Nanobody designs against a DUF721 domain-containing protein

The target is a DUF721 domain-containing protein from Candidatus Yanofskybacteria.

Target sequence: MFKSIGIITEKRKNFFKNRITKDNSVKDAMEEFLNIFFIKEKKLFKNKITVVISGNNLIISAPNKIVANEMAMRIGELTMIFKKKNLLFDRVIIK

Starting nanobody, numbered sequentially along its chain: QVQLQESGGGLVQAGGSLRLSCAASGSVSSIVTMGWYRQAPGKEREFVAGIDRGGDKDYADSVKGRFTISRDNDTVYLQMNSLKPEDTAVYYCAANVLRRGETFELIRYWGQGTQVTVSS

Folding the sequences together gives this model.
């Protein structure tokens, strides 16, 4: 694992246990996805890709539109990785 | 927008079979995958089976060999054989829609759910 994928935490009283588990599962899923499709570019991209969980939405910020498009073209594989980890989102945004 | 209408749930004895249907309408050309999830009381919603536009299928380990997903146009079916009490849940149809604009958005739409109850 290189520089971490950023995850913004909500402040509030919490349900920390469930949230921490979900955050870790998302980090694992993104790492797996990047290892499969971006292995040679991984060093350049991992420090510049951020992932935000907001309610049931996942927001992935890519370093540029080209990388965003490459991730979007492989959204099926990312979804499959999410299924394996039982991660459910109503909306996944790649920007 | 996509609307999903489920049918086919009910009460069945262990070892029995049920066939669920999910008809999609609306902006169906934008659907990249369809599938089924289920949620038992007190548990999180979990993936059951999915099918993409190319016909590739995927199953949760707990249902492999017993459940079969299929697609006819914009309708997806789940054939459930050798049902167990552990399969008791509300089954939800889901469709993933990819929207391309200023950003790339994968939006999941859900049906209303259909109850499947498997008695011992």
């Amino acid at each position: 694992m290189f520089k971490s994928i950023g995850i913004i935490t909500e402040k509030r009283k919490n349900f920390f246990k469930n949230r921490i588990t979900k955050d870790n599962s998302v980090k694992d899923a993104m790492e797996e996805f990047l290892n499969i499709f971006f292995i040679k570019e991984k060093k350049l991209f991992k420090n510049k890709i951020t992932v935000v969980i907001s309610g049931n939405n996942l927001i992935i910020s890519a370093p540029n539109k080209i990388v965003a498009n490459e991730m979007a073209m492989r959204i099926g594989e990312l979804t499959m990785i999410f299924k394996k980890k039982n991660l459910l989102f109503d909306r996944v945004i790649i920007k | 927008q996509v609307q999903l209408q489920e049918s086919g749930g009910g009460l069945v004895q262990a070892g029995g079979s049920l066939r669920l249907s999910c008809a999609a309408s609306g902006s169906v050309s934008s659907i990249v995958t369809m599938g089924w999830y289920r949620q038992a009381p007190g548990k999180e919603r979990e993936f059951v089976a999915g099918i993409d536009r190319g016909g590739d299928k995927d199953y949760a380990d707990s249902v492999k060999g017993r459940f079969t997903i299929s697609r006819d146009n914009d309708t997806v079916y789940l054939q459930m054989n050798s049902l167990k009490p552990e399969d008791t849940a509300v089954y939800y149809c889901a469709a993933n829609v990819l929207r391309r604009g200023e950003t790339f958005e994968l939006i999941r739409y859900w049906g209303q759910g259909t109850q499947v109850t498997v008695s011992s």

All structures and outcomes here are computed predictions, not laboratory measurements.

The first design makes two mutations in the binder's CDR2, D52->L and R53->K, where neither original residue holds a steady contact with the target. Together they push predicted binding upward, and this design becomes the current lead. L52 lies against G76, E77 and M80 on a target helix, while K53 makes no lasting contact. The binder's V32 and T33 also engage that helix, though some packing elsewhere is lost. A leucine covering methionine, in place of an acid near the target's E77, is the likelier source of the gain, but the two mutations are not tested separately.

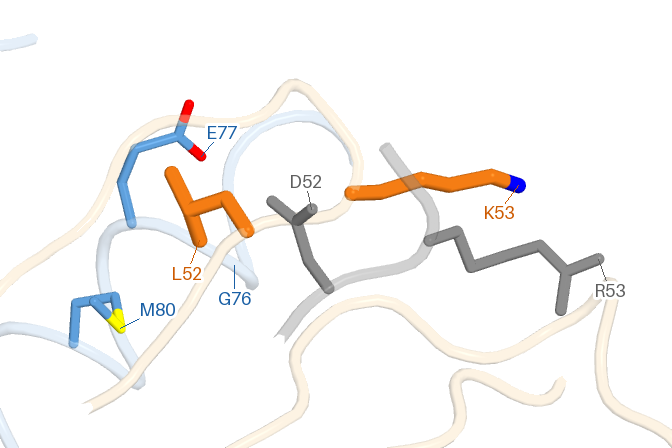
D52->L and R53->K with target residues G76, E77 and M80, showing old side chains in gray, new ones in orange and the target's residues in blue. In every panel, a dashed line is a polar contact in that particular model; some don't hold up in repeat predictions, and the text doesn't count them.

Next comes L106->Y in CDR3. The leucine rests against the target's I75, T79 and V92 and forms a backbone hydrogen bond with V92. The tyrosine variant is predicted to bind worse than the current lead. Y106 keeps those contacts, but the binder's V32 and T33 lose their hold on the target helix. The larger ring may prop the neighboring loop away from the surface.

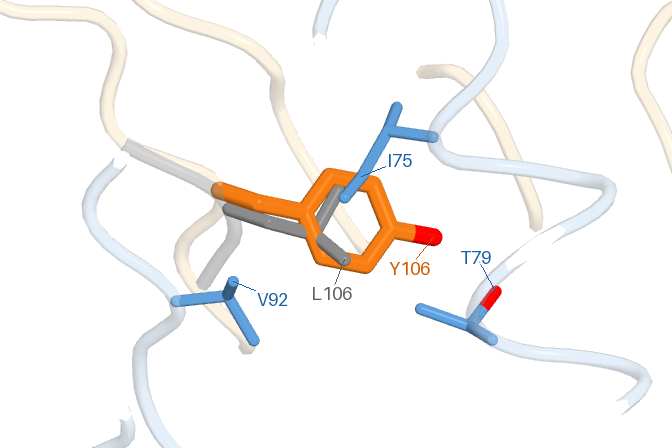
L106->Y with target residues I75, T79 and V92.

L106->F replaces the same leucine, seated among the target's I75, T79 and V92, with a ring lacking the hydroxyl. This binder is a far weaker predicted hit than the current lead. It cannot be placed on the target with confidence, so there are no contacts to interpret. Both aromatic results suggest a site too tight for a ring, though why phenylalanine fares so much worse is unclear.

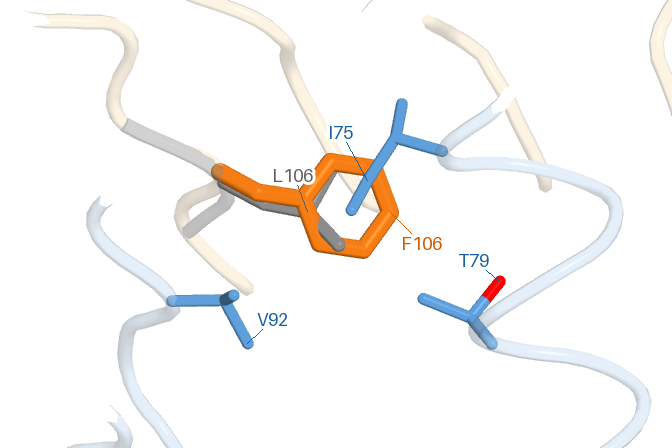
L106->F with target residues I75, T79 and V92.

Back in CDR2, L52->F changes the leucine covering the target's G76, E77 and M80. With this mutation, recognition of the target is expected to deteriorate. F52 touches only G76, and the binder loses both the hydrogen bond from T33 to target K83 and the salt bridge from D58 to target K84. A rigid ring probably follows the helix surface less well than leucine does.

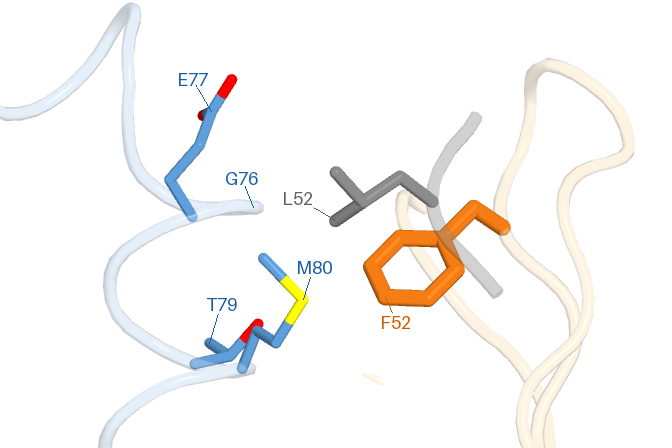
L52->F with target residues G76, E77, T79 and M80.

G101->Q adds a side chain to a CDR3 glycine that only grazes the target's K65. It moves predicted binding downward. Q101 finds no stable partner, and its neighbor E102 loses a backbone hydrogen bond to the target's K65. Glycine may allow a loop shape that glutamine adopts less easily.

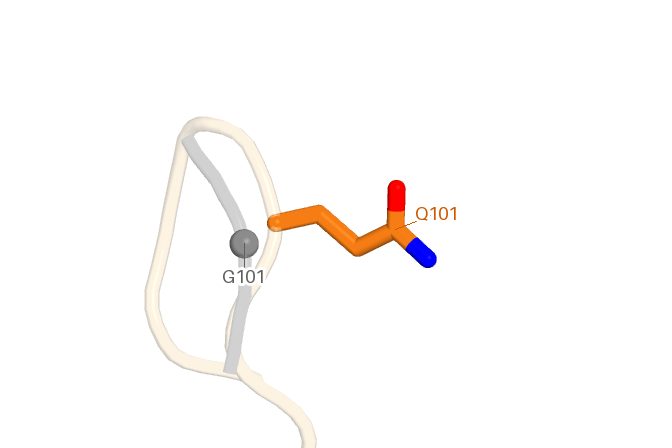
G101->Q, with no target residue near enough to be drawn.

D58->L alters a CDR2 aspartate that leans on the target's K84 and forms a salt bridge with it. This variant is predicted to bind far better, and it becomes the current lead. L58 spreads across the target's M80, K83 and K84, and the binder's N96 replaces T33 as the hydrogen bond partner of K83. Methionine and the carbon stems of lysines offer a nonpolar surface, and covering it appears to be worth more than the short aspartate's salt bridge.

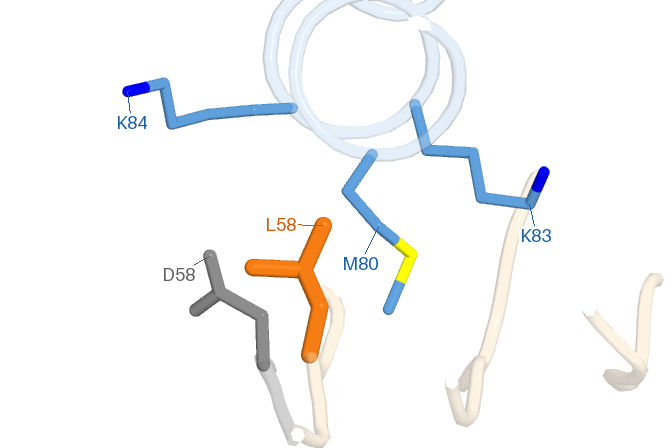
D58->L with target residues M80, K83 and K84.

L106->V shortens the CDR3 leucine that contacts the target's I75, T79 and V92. The result is a weaker predicted hit than the current lead. V106 retains the backbone bond to V92, but its side chain packs only on I75, and added contacts from the binder's V32 and T33 do not compensate. Valine seems to underfill a site that rings fit poorly, leaving leucine the best match tried.

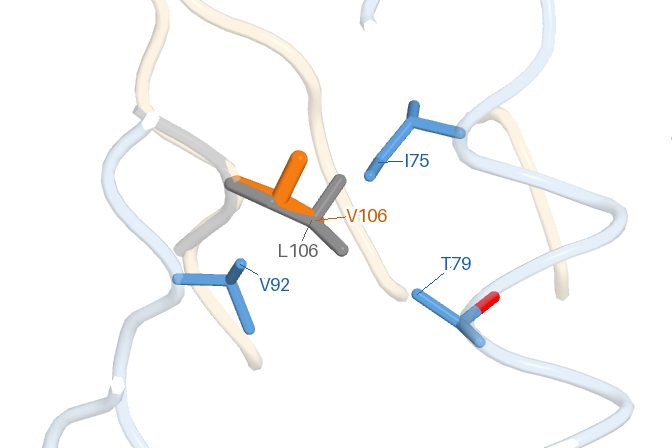
L106->V with target residues I75, T79 and V92.

I107->W enlarges a CDR3 residue lying against the target's R91. Recognition is expected to stay about the same, so the current lead keeps isoleucine. W107 also lies against R91 and picks up no new partner, which suggests that the position has room for bulk but little use for it.

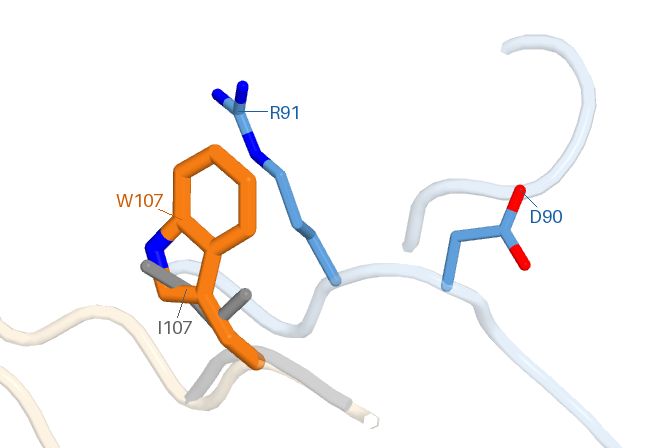
I107->W with target residues D90 and R91.

R108->Q changes a CDR3 arginine that packs against the target's L88 and F89, hydrogen bonds to the F89 backbone and pairs backbone to backbone with D90. The mutation raises predicted binding, and this design becomes the current lead. Q108 gives up the F89 contacts, packs against L88 and D90 and preserves the backbone pairing. The binder's framework residue Y37 also gains a hydrogen bond to the target's K83. A smaller, neutral side chain may settle more easily against this lysine-rich target, although the contacts do not establish the cause.

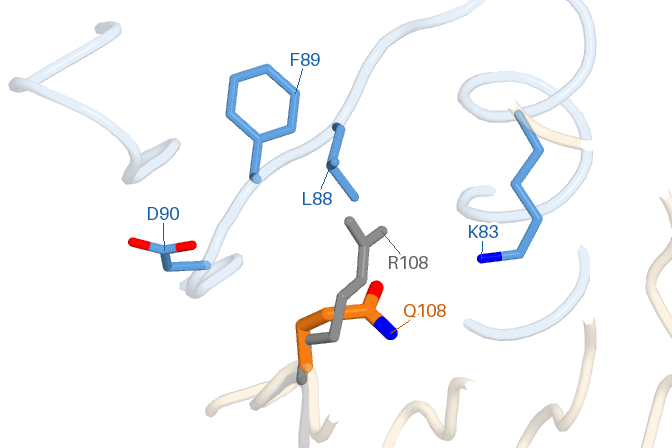
R108->Q with target residues K83, L88, F89 and D90.

T103->V swaps a hydroxyl for a methyl group on a CDR3 residue touching the target's K95. The variant is predicted to bind about as well as the current lead and is not carried forward. V103 contacts the target's I93 as well as K95. The two side chains have nearly the same shape, and the extra packing is probably too small to matter.

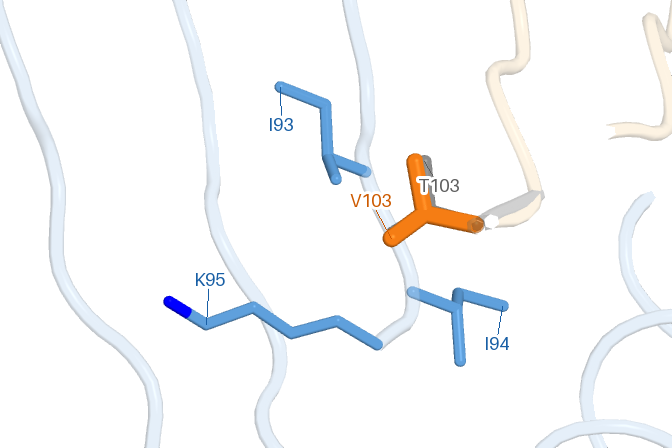
T103->V with target residues I93, I94 and K95.

E102->G removes the side chain of a CDR3 residue whose backbone hydrogen bonds to the target's K65. This binder is a comparable predicted hit, and the current lead stands. G102 has no steady contact, so that bond appears dispensable. Its loss alone is therefore unlikely to explain the earlier decline with G101->Q.

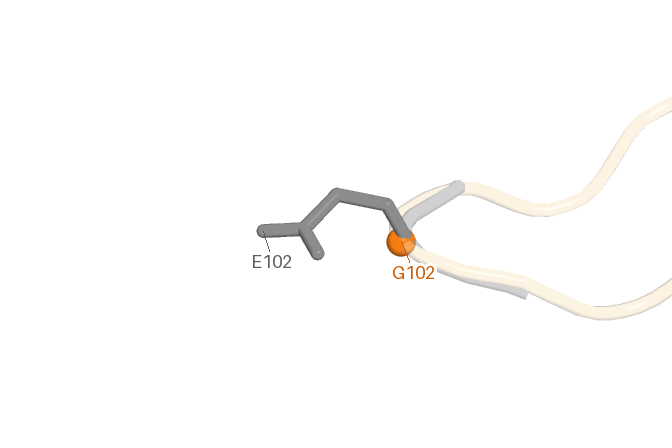
E102->G, with no target residue close enough to appear.

Another design combines T33->P in CDR1 with I51->W in CDR2. The threonine lightly brushes the target's G76, T79, M80 and K83, and the isoleucine just reaches M80. With both mutations, recognition is expected to deteriorate sharply. No reliable bound arrangement emerges. Proline could distort the backbone, or tryptophan could crowd the nanobody's own fold, but the blame cannot be assigned to either.

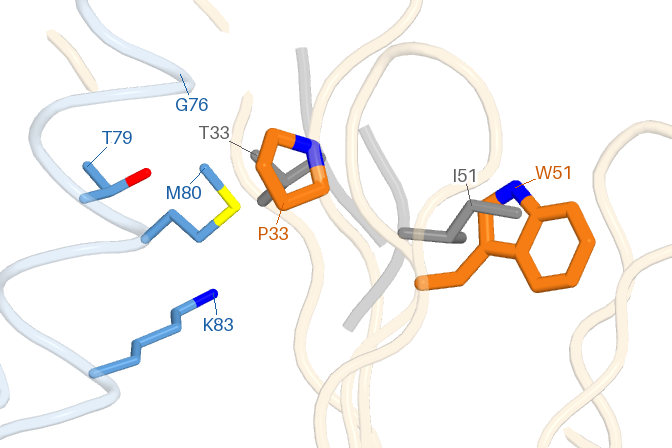
T33->P and I51->W with target residues G76, T79, M80 and K83.

T33->V is then paired with L52->T, changing the same lightly engaged threonine and the leucine that covers the target's G76, E77 and M80. The pair leaves predicted binding roughly where it is and is not kept. V33 now packs against the target's G76, T79, M80 and K83, while T52 retains only M80. Closer packing at one position may offset lost coverage at the other, though neither effect is isolated.

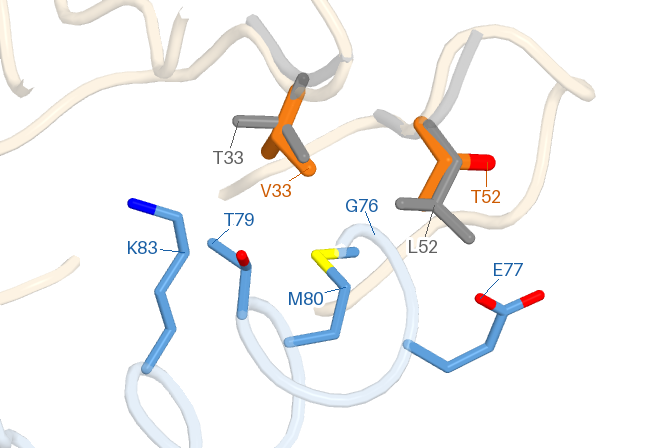
T33->V and L52->T with target residues G76, E77, T79, M80 and K83.

L52->Y and L98->Y replace two binder leucines, the first on the target's G76, E77 and M80 and the second, in CDR3, on I75. This variant is predicted to bind worse than the current lead. Y52 touches only M80 and Y98 stays on I75, while the binder's R100 gains a hydrogen bond to target N69. The reduced coverage at position 52 echoes the phenylalanine result, but Y98 may share responsibility.

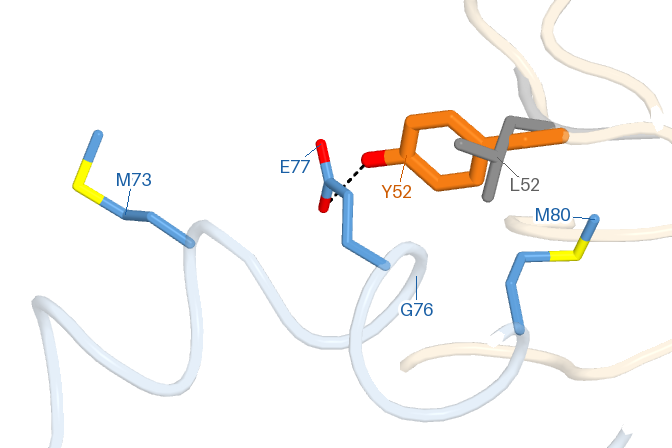
L52->Y with target residues M73, G76, E77 and M80.

G50->V fills out a CDR2 glycine that has only a glancing contact with the target's M80. It gives a predicted hit comparable to the current lead, which stays unchanged. V50 reaches the target's K83, but the binder's L98 slips off I75, so the gain and loss may cancel.

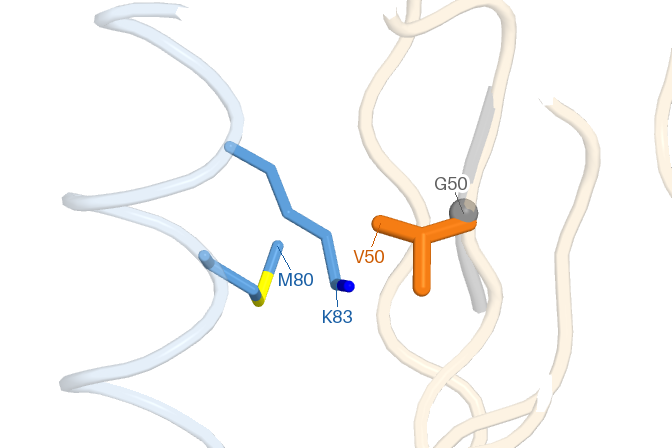
G50->V with target residues M80 and K83.

L58->E puts an acid in place of the CDR2 leucine now resting on the target's M80 and K84. Recognition is expected to continue largely unaltered, and the current lead keeps leucine. E58 packs against both residues and restores a salt bridge to K84. Since glutamate matches leucine where aspartate falls well short, reach to M80 probably matters more here than the absence of charge.

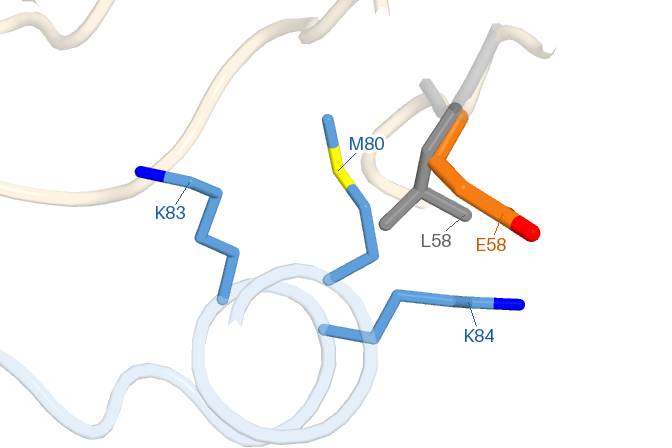
L58->E with target residues M80, K83 and K84.

The best design overall carries D52->L, R53->K, D58->L and R108->Q. It is predicted to bind far better than the starting nanobody, with a confidently modelled interface.

Its sequence is: QVQLQESGGGLVQAGGSLRLSCAASGSVSSIVTMGWYRQAPGKEREFVAGILKGGDKLYADSVKGRFTISRDNDTVYLQMNSLKPEDTAVYYCAANVLRRGETFELIQYWGQGTQVTVSS

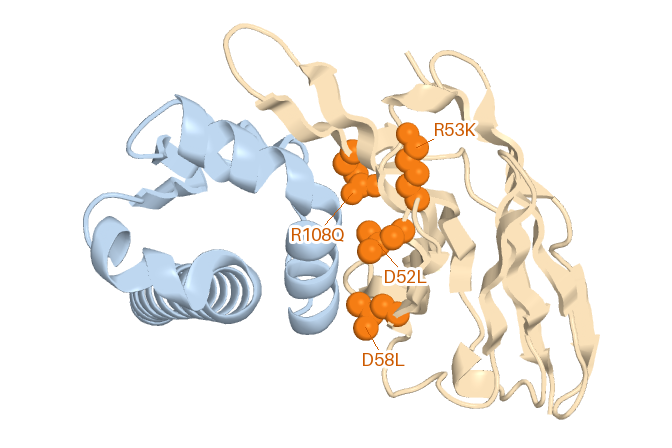
The whole final complex, with the target in pale blue, the binder in pale orange and side chains that differ from the start as orange spheres.

The predictions favor a binder that pairs with the target's strand while covering the adjacent helix. In CDR3, F104, L106 and Q108 make backbone hydrogen bonds to the target's I94, V92 and D90, respectively. The binder's F104 also packs on target A68, N69 and A72, its E105 forms a salt bridge with target R91, and its Y37 and W110 cover target L88, although these four binder residues are untested by mutation. Among the side chains tried, binder position 106 needs leucine's size and shape, and position 108 does better with glutamine than arginine.

Around the target's M80, the predictions favor leucine at binder position 52 and a side chain with enough reach at 58, either leucine or glutamate. The substitutions tried at binder positions 50, 102, 103 and 107 make little difference. The changes to avoid are aromatic rings at 52 or 106, valine at 106, aspartate at 58, glutamine in place of G101, and the combination of T33->P with I51->W.